A minibinder against a helix-turn-helix transcriptional regulator

The target was a helix-turn-helix transcriptional regulator from Bacillales: MGKLAIQLFRQCLPVFQTLSDPHRQDILLHLHENGPLSVSDLTARLSLSRPAVSHHLKLLLQAGLLACEQQGTQRIYSLQLEEPAALLRELLETVERECLAPPAGGASIPSPRQVHSTDTPSDKEEPS

The starting binder had 63 residues: PNYLSKEKIRKLEKFGKMFHKYFSKKMQEALPDLVYVGMEFLATGDFEKELEKLVAIVKKKKQ

Here is the predicted structure of the unmutated complex.
Amino acid sequence: MGKLAIQLFRQCLPVFQTLSDPHRQDILLHLHENGPLSVSDLTARLSLSRPAVSHHLKLLLQAGLLACEQQGTQRIYSLQLEEPAALLRELLETVERECLAPPAGGASIPSPRQVHSTDTPSDKEEPS
Amino acid sequence: PNYLSKEKIRKLEKFGKMFHKYFSKKMQEALPDLVYVGMEFLATGDFEKELEKLVAIVKKKKQ
């Protein structure tokens, strides 16, 4: 079992929890399809009150899925997916390495340039 | 036992498209299953069972 994969899965839970709500899902998809939008723009596209839309936007901001900028008198919301995507990608890659790699933990997969001069790090195991 | 509705499945597939620029095409296809696994964990709380499902998803996409 991959100890680092378990830690990464736990770090992804706020993203999963935030994405589980259908209204927050719709907000993200509107921002993907239309680019940055204001609360008014989103309210016009959803069957929700403006305060309900603002509440969902606050939750999405807190989860790190949106950025918000002031443009004139309006707040403009945009997708900020770099960090959540990096977490999800790291989770998938870590599962691949820890669950599909050879059972000898110190063994590295040969690369086109395997650096034997660096020595296999035999003195330190990262998993905790 | 309840199965995911067709509407939830369609939304999960749209999320894969939303993330496409951050993932390879094979990984983009795994995103709906990954989100589904995460949502099942929120319902059950069984870390190890849901992680095992994630391993199976990764193995299928690697093949």

The site was a largely helical, hydrophobic surface with polar margins. The binder's first helix lay against target Gln25, Asp26, Leu28 and Leu29, and the following loop covered target residues from Leu81 to Arg89. Its second and third helices met target Phe9, Leu13 and Phe16 and the stretch from Leu88 to Leu100.

The structures and binding outcomes described here were all computed, not measured. Each design carried one or two swaps in the binder and was compared with its parent, the best design up to that point.

The first design carried Phe15Ile in the first helix, where the phenylalanine had rested against target Leu19, Gln25, Leu28 and Leu29. The model indicated a much stronger interface, and this design became the parent. Ile15 kept all those partners but Leu19, which binder Leu12 now reached along with Gln25. Binder Lys8 also met target Pro22, although some contacts farther away were lost. The smaller, branched side chain probably let the helix settle better than the bulky ring had allowed.

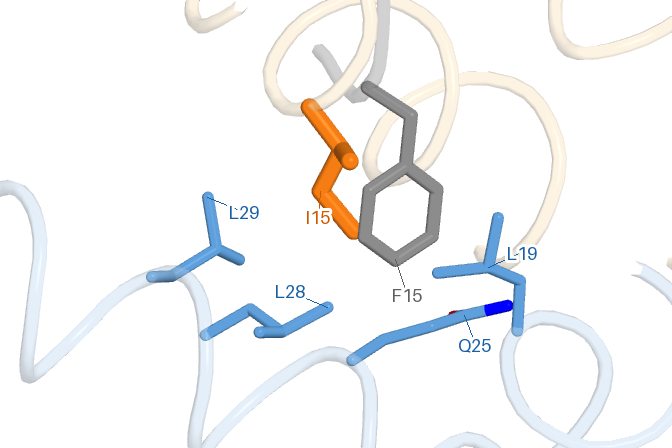
Phe15Ile, with the old side chain in gray, the new one in orange, and target Leu19, Gln25, Leu28 and Leu29 in blue. The close-ups each come from a single predicted structure, whose polar contacts are dashed; the text follows the consensus of the predictions, so the two can differ.

Glu50Ala replaced a third-helix glutamate that had only grazed target Phe9. The swap was expected to improve binding and was carried forward. Ala50 packed against Phe9, and binder Leu54 gained contact with target Leu91. A methyl group plausibly suited this aromatic neighbor better than a carboxylate, which is costly to shield from water.

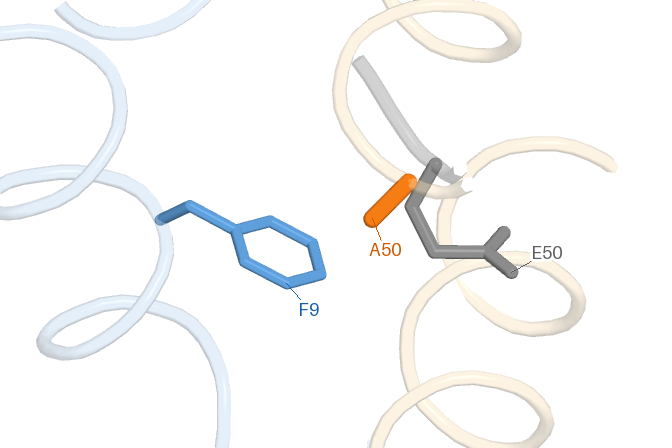
Glu50Ala beside target Phe9.

Lys8Gln and Lys61Val came together. In the first helix, Lys8 had hydrogen-bonded to the backbone of target Ser20 and touched Pro22; in the third, Lys61 had just brushed target Leu92. Predicted binding surpassed that of the parent, and both swaps were kept. Gln8 preserved the lysine's contacts and added target Gln25, while Val61 remained marginal. The added contact or the reduced positive charge may have helped, but neither swap could be credited alone.

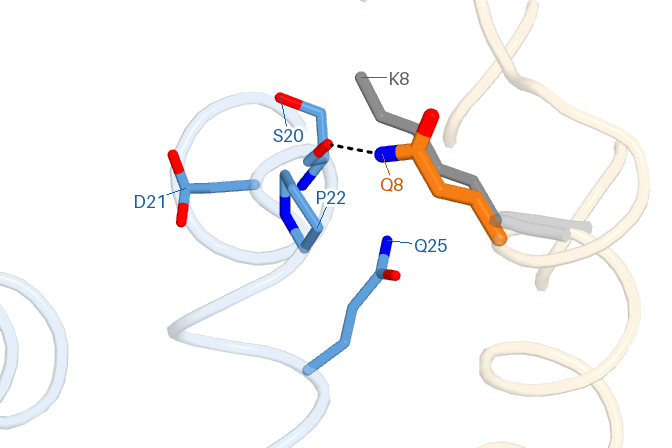
Lys8Gln with target Ser20, Asp21, Pro22 and Gln25.

Met39Arg changed a second-helix residue lying against target Ser20. For this variant, the computed strength of binding held about level, and the parent stayed. Arg39 touched the same serine, suggesting that this polar margin could accept a long, flexible side chain with or without a charge.

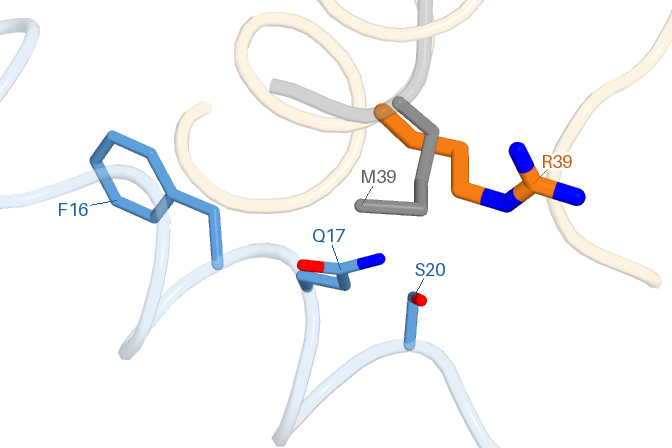
Met39Arg with target Phe16, Gln17 and Ser20.

The next design paired Tyr22Val in the loop with Leu51Met in the third helix. In the parent, Tyr22 covered target Leu81, Glu82 and Ala85, and Leu51 touched target Cys99. The model rated the interface about the same, so neither swap was kept. Val22 gave up target Leu81 but reached Ala86 and Arg89, with a backbone hydrogen bond to the latter. Met51 met target Ile6 and Phe9 instead of Cys99. The gains and losses may have balanced.

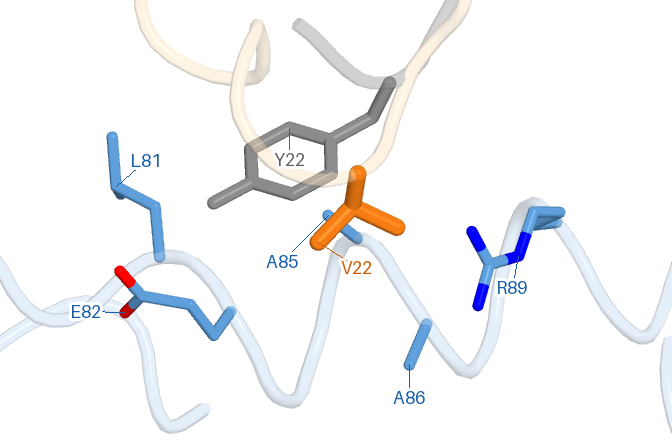
Tyr22Val with target Leu81, Glu82, Ala85, Ala86 and Arg89.

Phe23Tyr added a hydroxyl to a loop residue whose ring sat against target Ala85, Leu88 and Arg89. It was expected to leave binding much as it was and was not retained. Tyr23 formed a hydrogen bond to the backbone of target Ala85 but lost Leu88, apparently trading hydrophobic packing for a polar contact of similar worth.

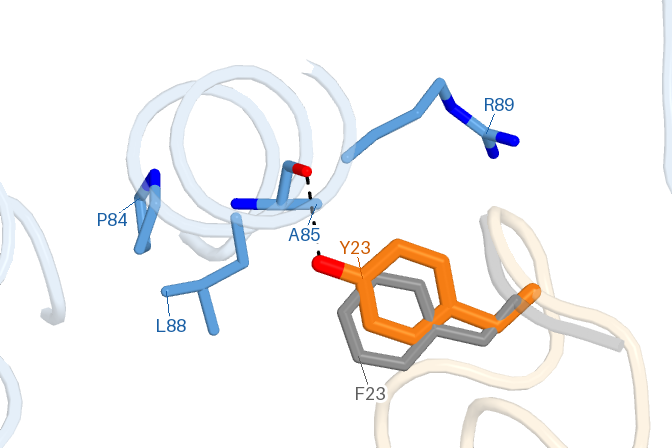
Phe23Tyr with target Pro84, Ala85, Leu88 and Arg89.

Gln8Ser shortened the residue that bonded to the backbone of target Ser20 and leaned on Pro22 and Gln25. Modelled binding resembled that of the parent, which remained in place. Ser8 exchanged those contacts for a hydrogen bond to target Gln25. Either neutral polar side chain thus seemed able to find a partner here.

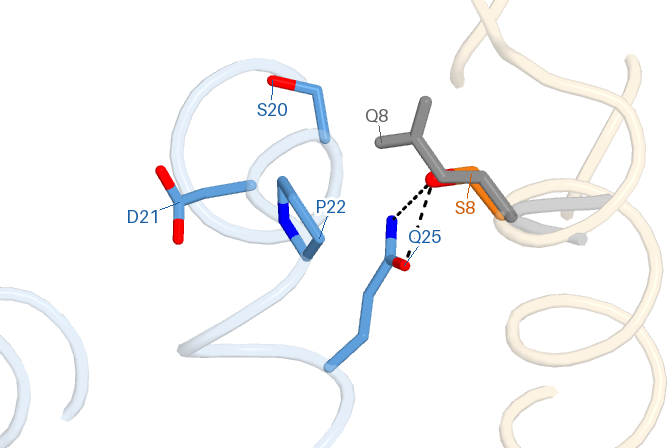
Gln8Ser with target Ser20, Asp21, Pro22 and Gln25.

Met18Ile and Met27Tyr altered the first and second helices together. Met18 had touched target Leu29 and His32, and Met27 had lain across target Leu88, Arg89 and Leu92. For this variant, the predicted strength of binding fell, and the pair was dropped. Ile18 added target Leu28 and Leu81. Tyr27 kept target Leu92 but left Leu88 and Arg89 for Glu93 and a hydrogen bond to Glu96. Farther off, binder Leu4 and Gln8 lost their hold on target Ser20. The stiffer side chains may have shifted the binder at a cost that the new contacts did not repay, though this design could not separate their effects.

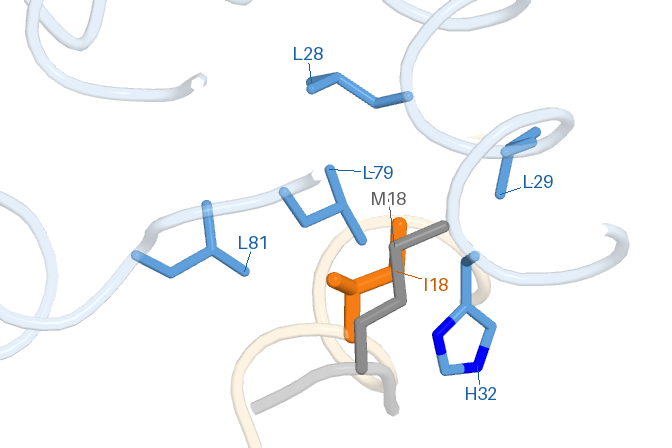
Met18Ile with target Leu28, Leu29, His32, Leu79 and Leu81.

Lys11Thr removed a first-helix lysine that lay along target Gln25 and Leu29 and formed a salt bridge with Asp26. The model showed an interface of about equal strength, and the parent stood. Thr11 kept the packing without the salt bridge, which suggested that the charge pair contributed little, as is common where water competes for both partners.

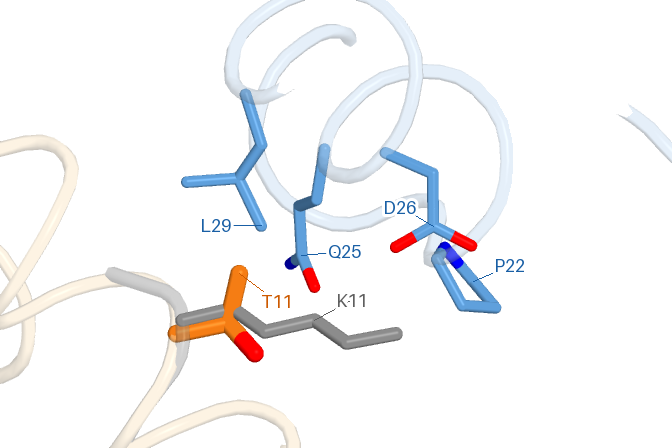
Lys11Thr with target Pro22, Gln25, Asp26 and Leu29.

Leu12Ile changed the neighboring binder residue, which packed against target Gln25. The swap was expected to weaken binding and was discarded. Ile12 scarcely reached Gln25. The two side chains are the same size, so shape was the likely cause: branching nearer the backbone left less bulk at the tip, where leucine had met the target.

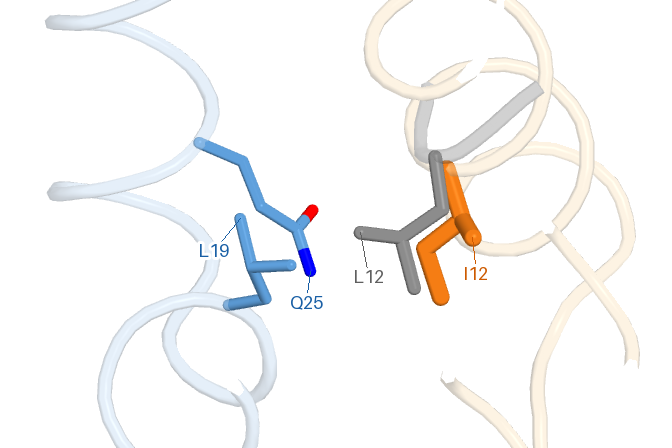
Leu12Ile with target Leu19 and Gln25.

Lys14Leu was combined with Phe23Ile. Lys14, in the first helix, had touched target Leu29, while Phe23 had covered target Ala85, Leu88 and Arg89. Computed binding was close to that of the parent, and neither swap went forward. Leu14 still met target Leu29, and Ile23 lost Leu88, while binder Met18 and Phe19 picked up target Leu28 and Pro84, respectively. The hydrocarbon stem of lysine may already have supplied what leucine offered.

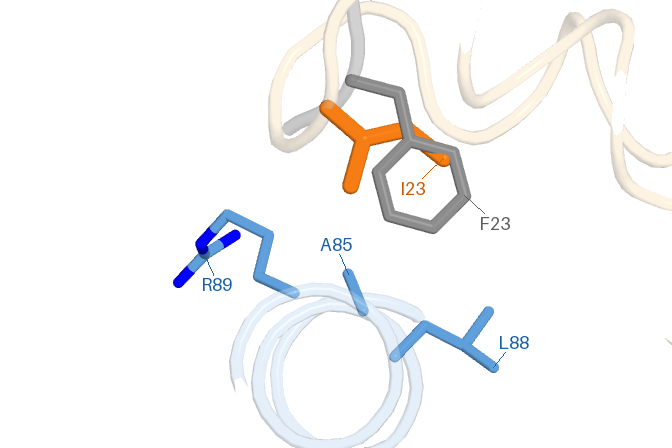
Phe23Ile with target Ala85, Leu88 and Arg89.

Val55Leu enlarged a third-helix residue in contact with target Cys99 and Leu100. For this variant, the predicted strength of binding persisted, and valine was retained. Leu55 also reached target Val95, but binder Leu54 and Val58 already covered that residue, perhaps leaving little to gain.

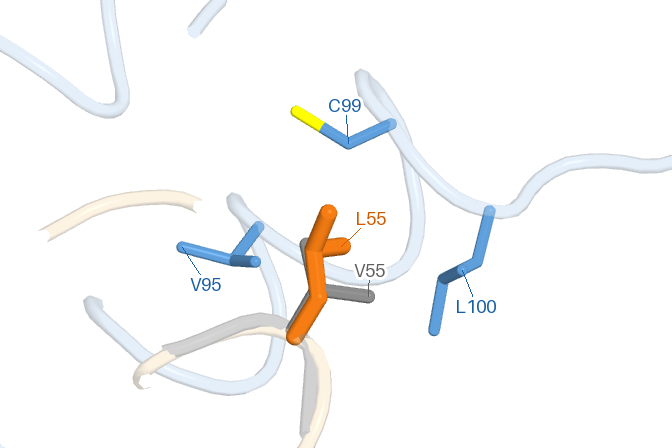
Val55Leu with target Val95, Cys99 and Leu100.

Met18Ile returned alongside Val55Ile. The methionine had met target Leu29 and His32, and the valine target Cys99 and Leu100. In the model the interface was about as strong as before, and the parent was kept. Ile18 touched target His32 and Leu81, while Ile55 had the same partners as valine. Since isoleucine was tolerated at position 18 here, the earlier decline more likely involved Met27Tyr, alone or through that combination.

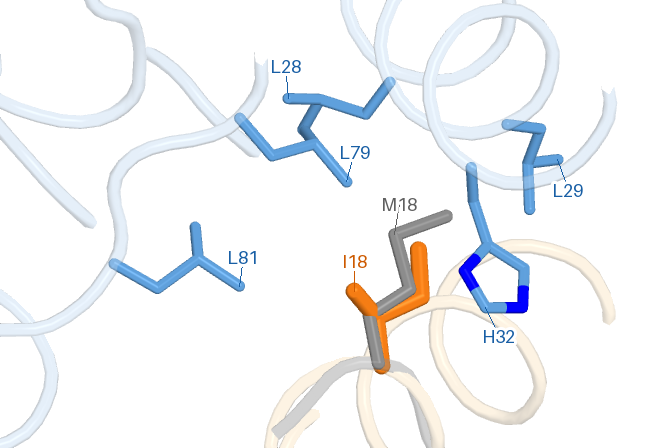
Met18Ile beside target Leu28, Leu29, His32, Leu79 and Leu81.

Phe23Met and Lys59Leu replaced the loop ring over target Ala85, Leu88 and Arg89 and a third-helix lysine beside target Leu100. The pair was expected to make little difference to binding and was set aside. Met23 held target Ala85 and Leu88 but not Arg89, and Leu59 stayed against Leu100. As with isoleucine, the result suggested that position 23 did not require an aromatic ring.

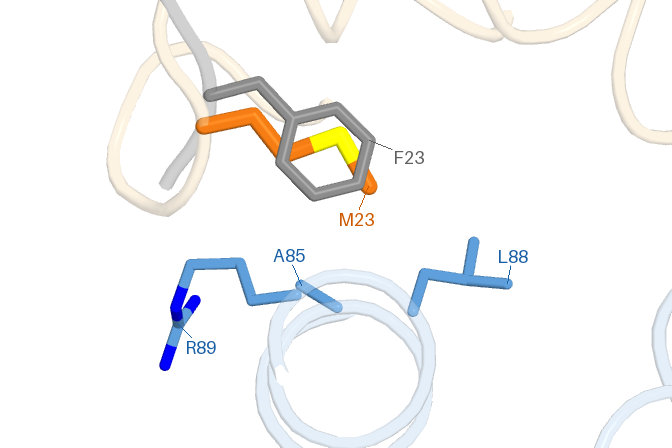
Phe23Met with target Ala85, Leu88 and Arg89.

Met18Ser put a small polar residue where methionine had spanned target Leu29 and His32. Predicted binding roughly matched that of the parent, which was unchanged. Ser18 touched only target His32, and binder Ile57 gained target Leu92. That so much side chain could be removed implied a minor role for position 18.

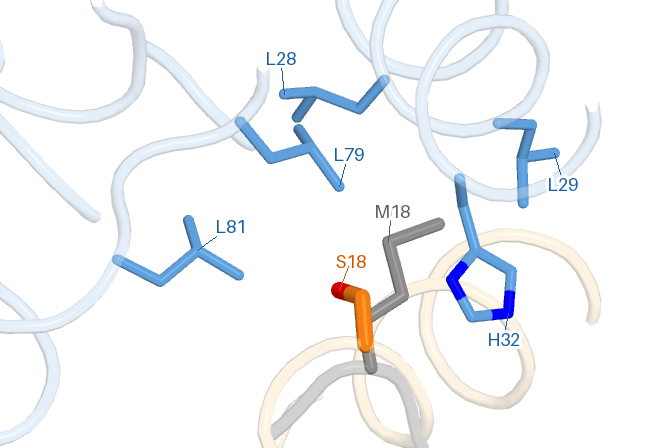
Met18Ser with target Leu28, Leu29, His32, Leu79 and Leu81.

Met18Leu was joined by Phe47Glu in the third helix. Met18 had rested on target Leu29 and His32, and Phe47 on target Ile6 and Phe9. For this variant, the modelled strength of binding stayed about the same, and the swaps were not adopted. Leu18 kept only target His32. Glu47 retained target Ile6, lost Phe9 and formed a salt bridge with Arg10, which may have compensated for the missing aromatic contact.

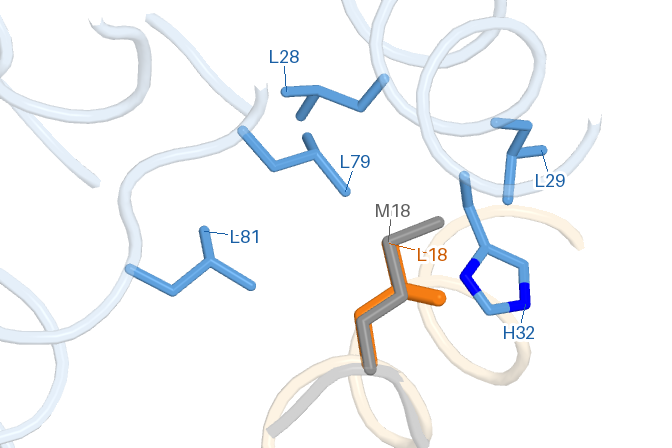
Met18Leu with target Leu28, Leu29, His32, Leu79 and Leu81.

Lys11Arg came with Tyr22Met. Lys11 had paired with target Asp26 and touched Gln25 and Leu29, while Tyr22 had lain over target Leu81, Glu82 and Ala85. The model left the interface essentially intact, and the parent remained. Both new residues kept those partners. Met22 added a backbone hydrogen bond to target Arg89, while binder Phe23 lost contact with that arginine. Preserving the charge at one position and the nonpolar bulk at the other probably explained the similarity.

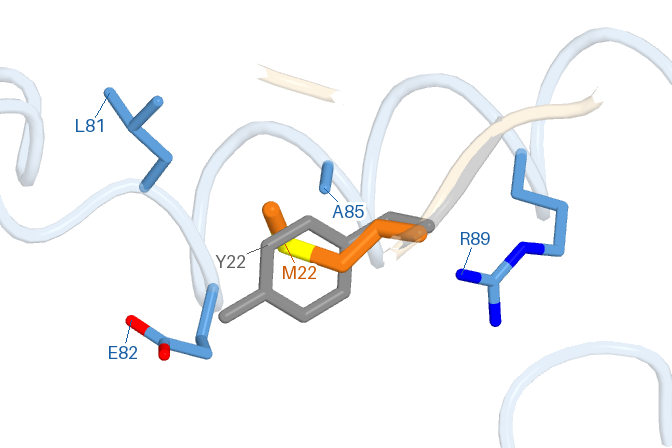
Tyr22Met with target Leu81, Glu82, Ala85 and Arg89.

The best design overall carried Phe15Ile, Glu50Ala, Lys8Gln and Lys61Val. It was predicted to bind far better than the starting binder, and its interface was modelled with confidence.

Its sequence was: PNYLSKEQIRKLEKIGKMFHKYFSKKMQEALPDLVYVGMEFLATGDFEKALEKLVAIVKKVKQ

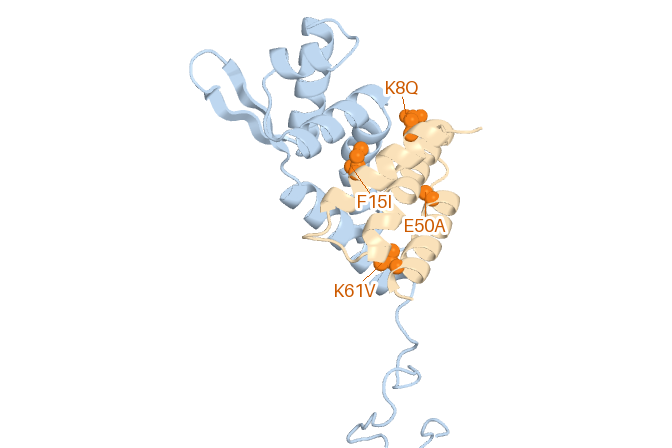
The final complex, with the target in pale blue, the binder in pale orange, and side chains that differ from the start as orange spheres.

Against this target, the predictions favored above all a close fit of the first helix around target Gln25 and Leu28. That meant isoleucine over phenylalanine at binder position 15, but leucine over isoleucine at position 12, so shape appeared to matter more than hydrophobicity alone. They also favored alanine over glutamate at position 50, facing target Phe9. Glutamine at position 8 was favored jointly with valine at 61, and serine served about as well at 8. Nonpolar binder residues such as Phe19, Phe41, Leu54 and Val58 covered much of the remaining site, although their importance was never tested.

Binder positions 11, 18, 22, 23, 39 and 55 accepted varied side chains without predicted gain, and a new hydrogen bond or salt bridge was no assurance of improvement. The predictions argued against the bulky ring at 15, branching next to the backbone at 12 and an acid at 50. Less certainly, they favored keeping a flexible methionine instead of tyrosine at 27, across target Leu88, Arg89 and Leu92.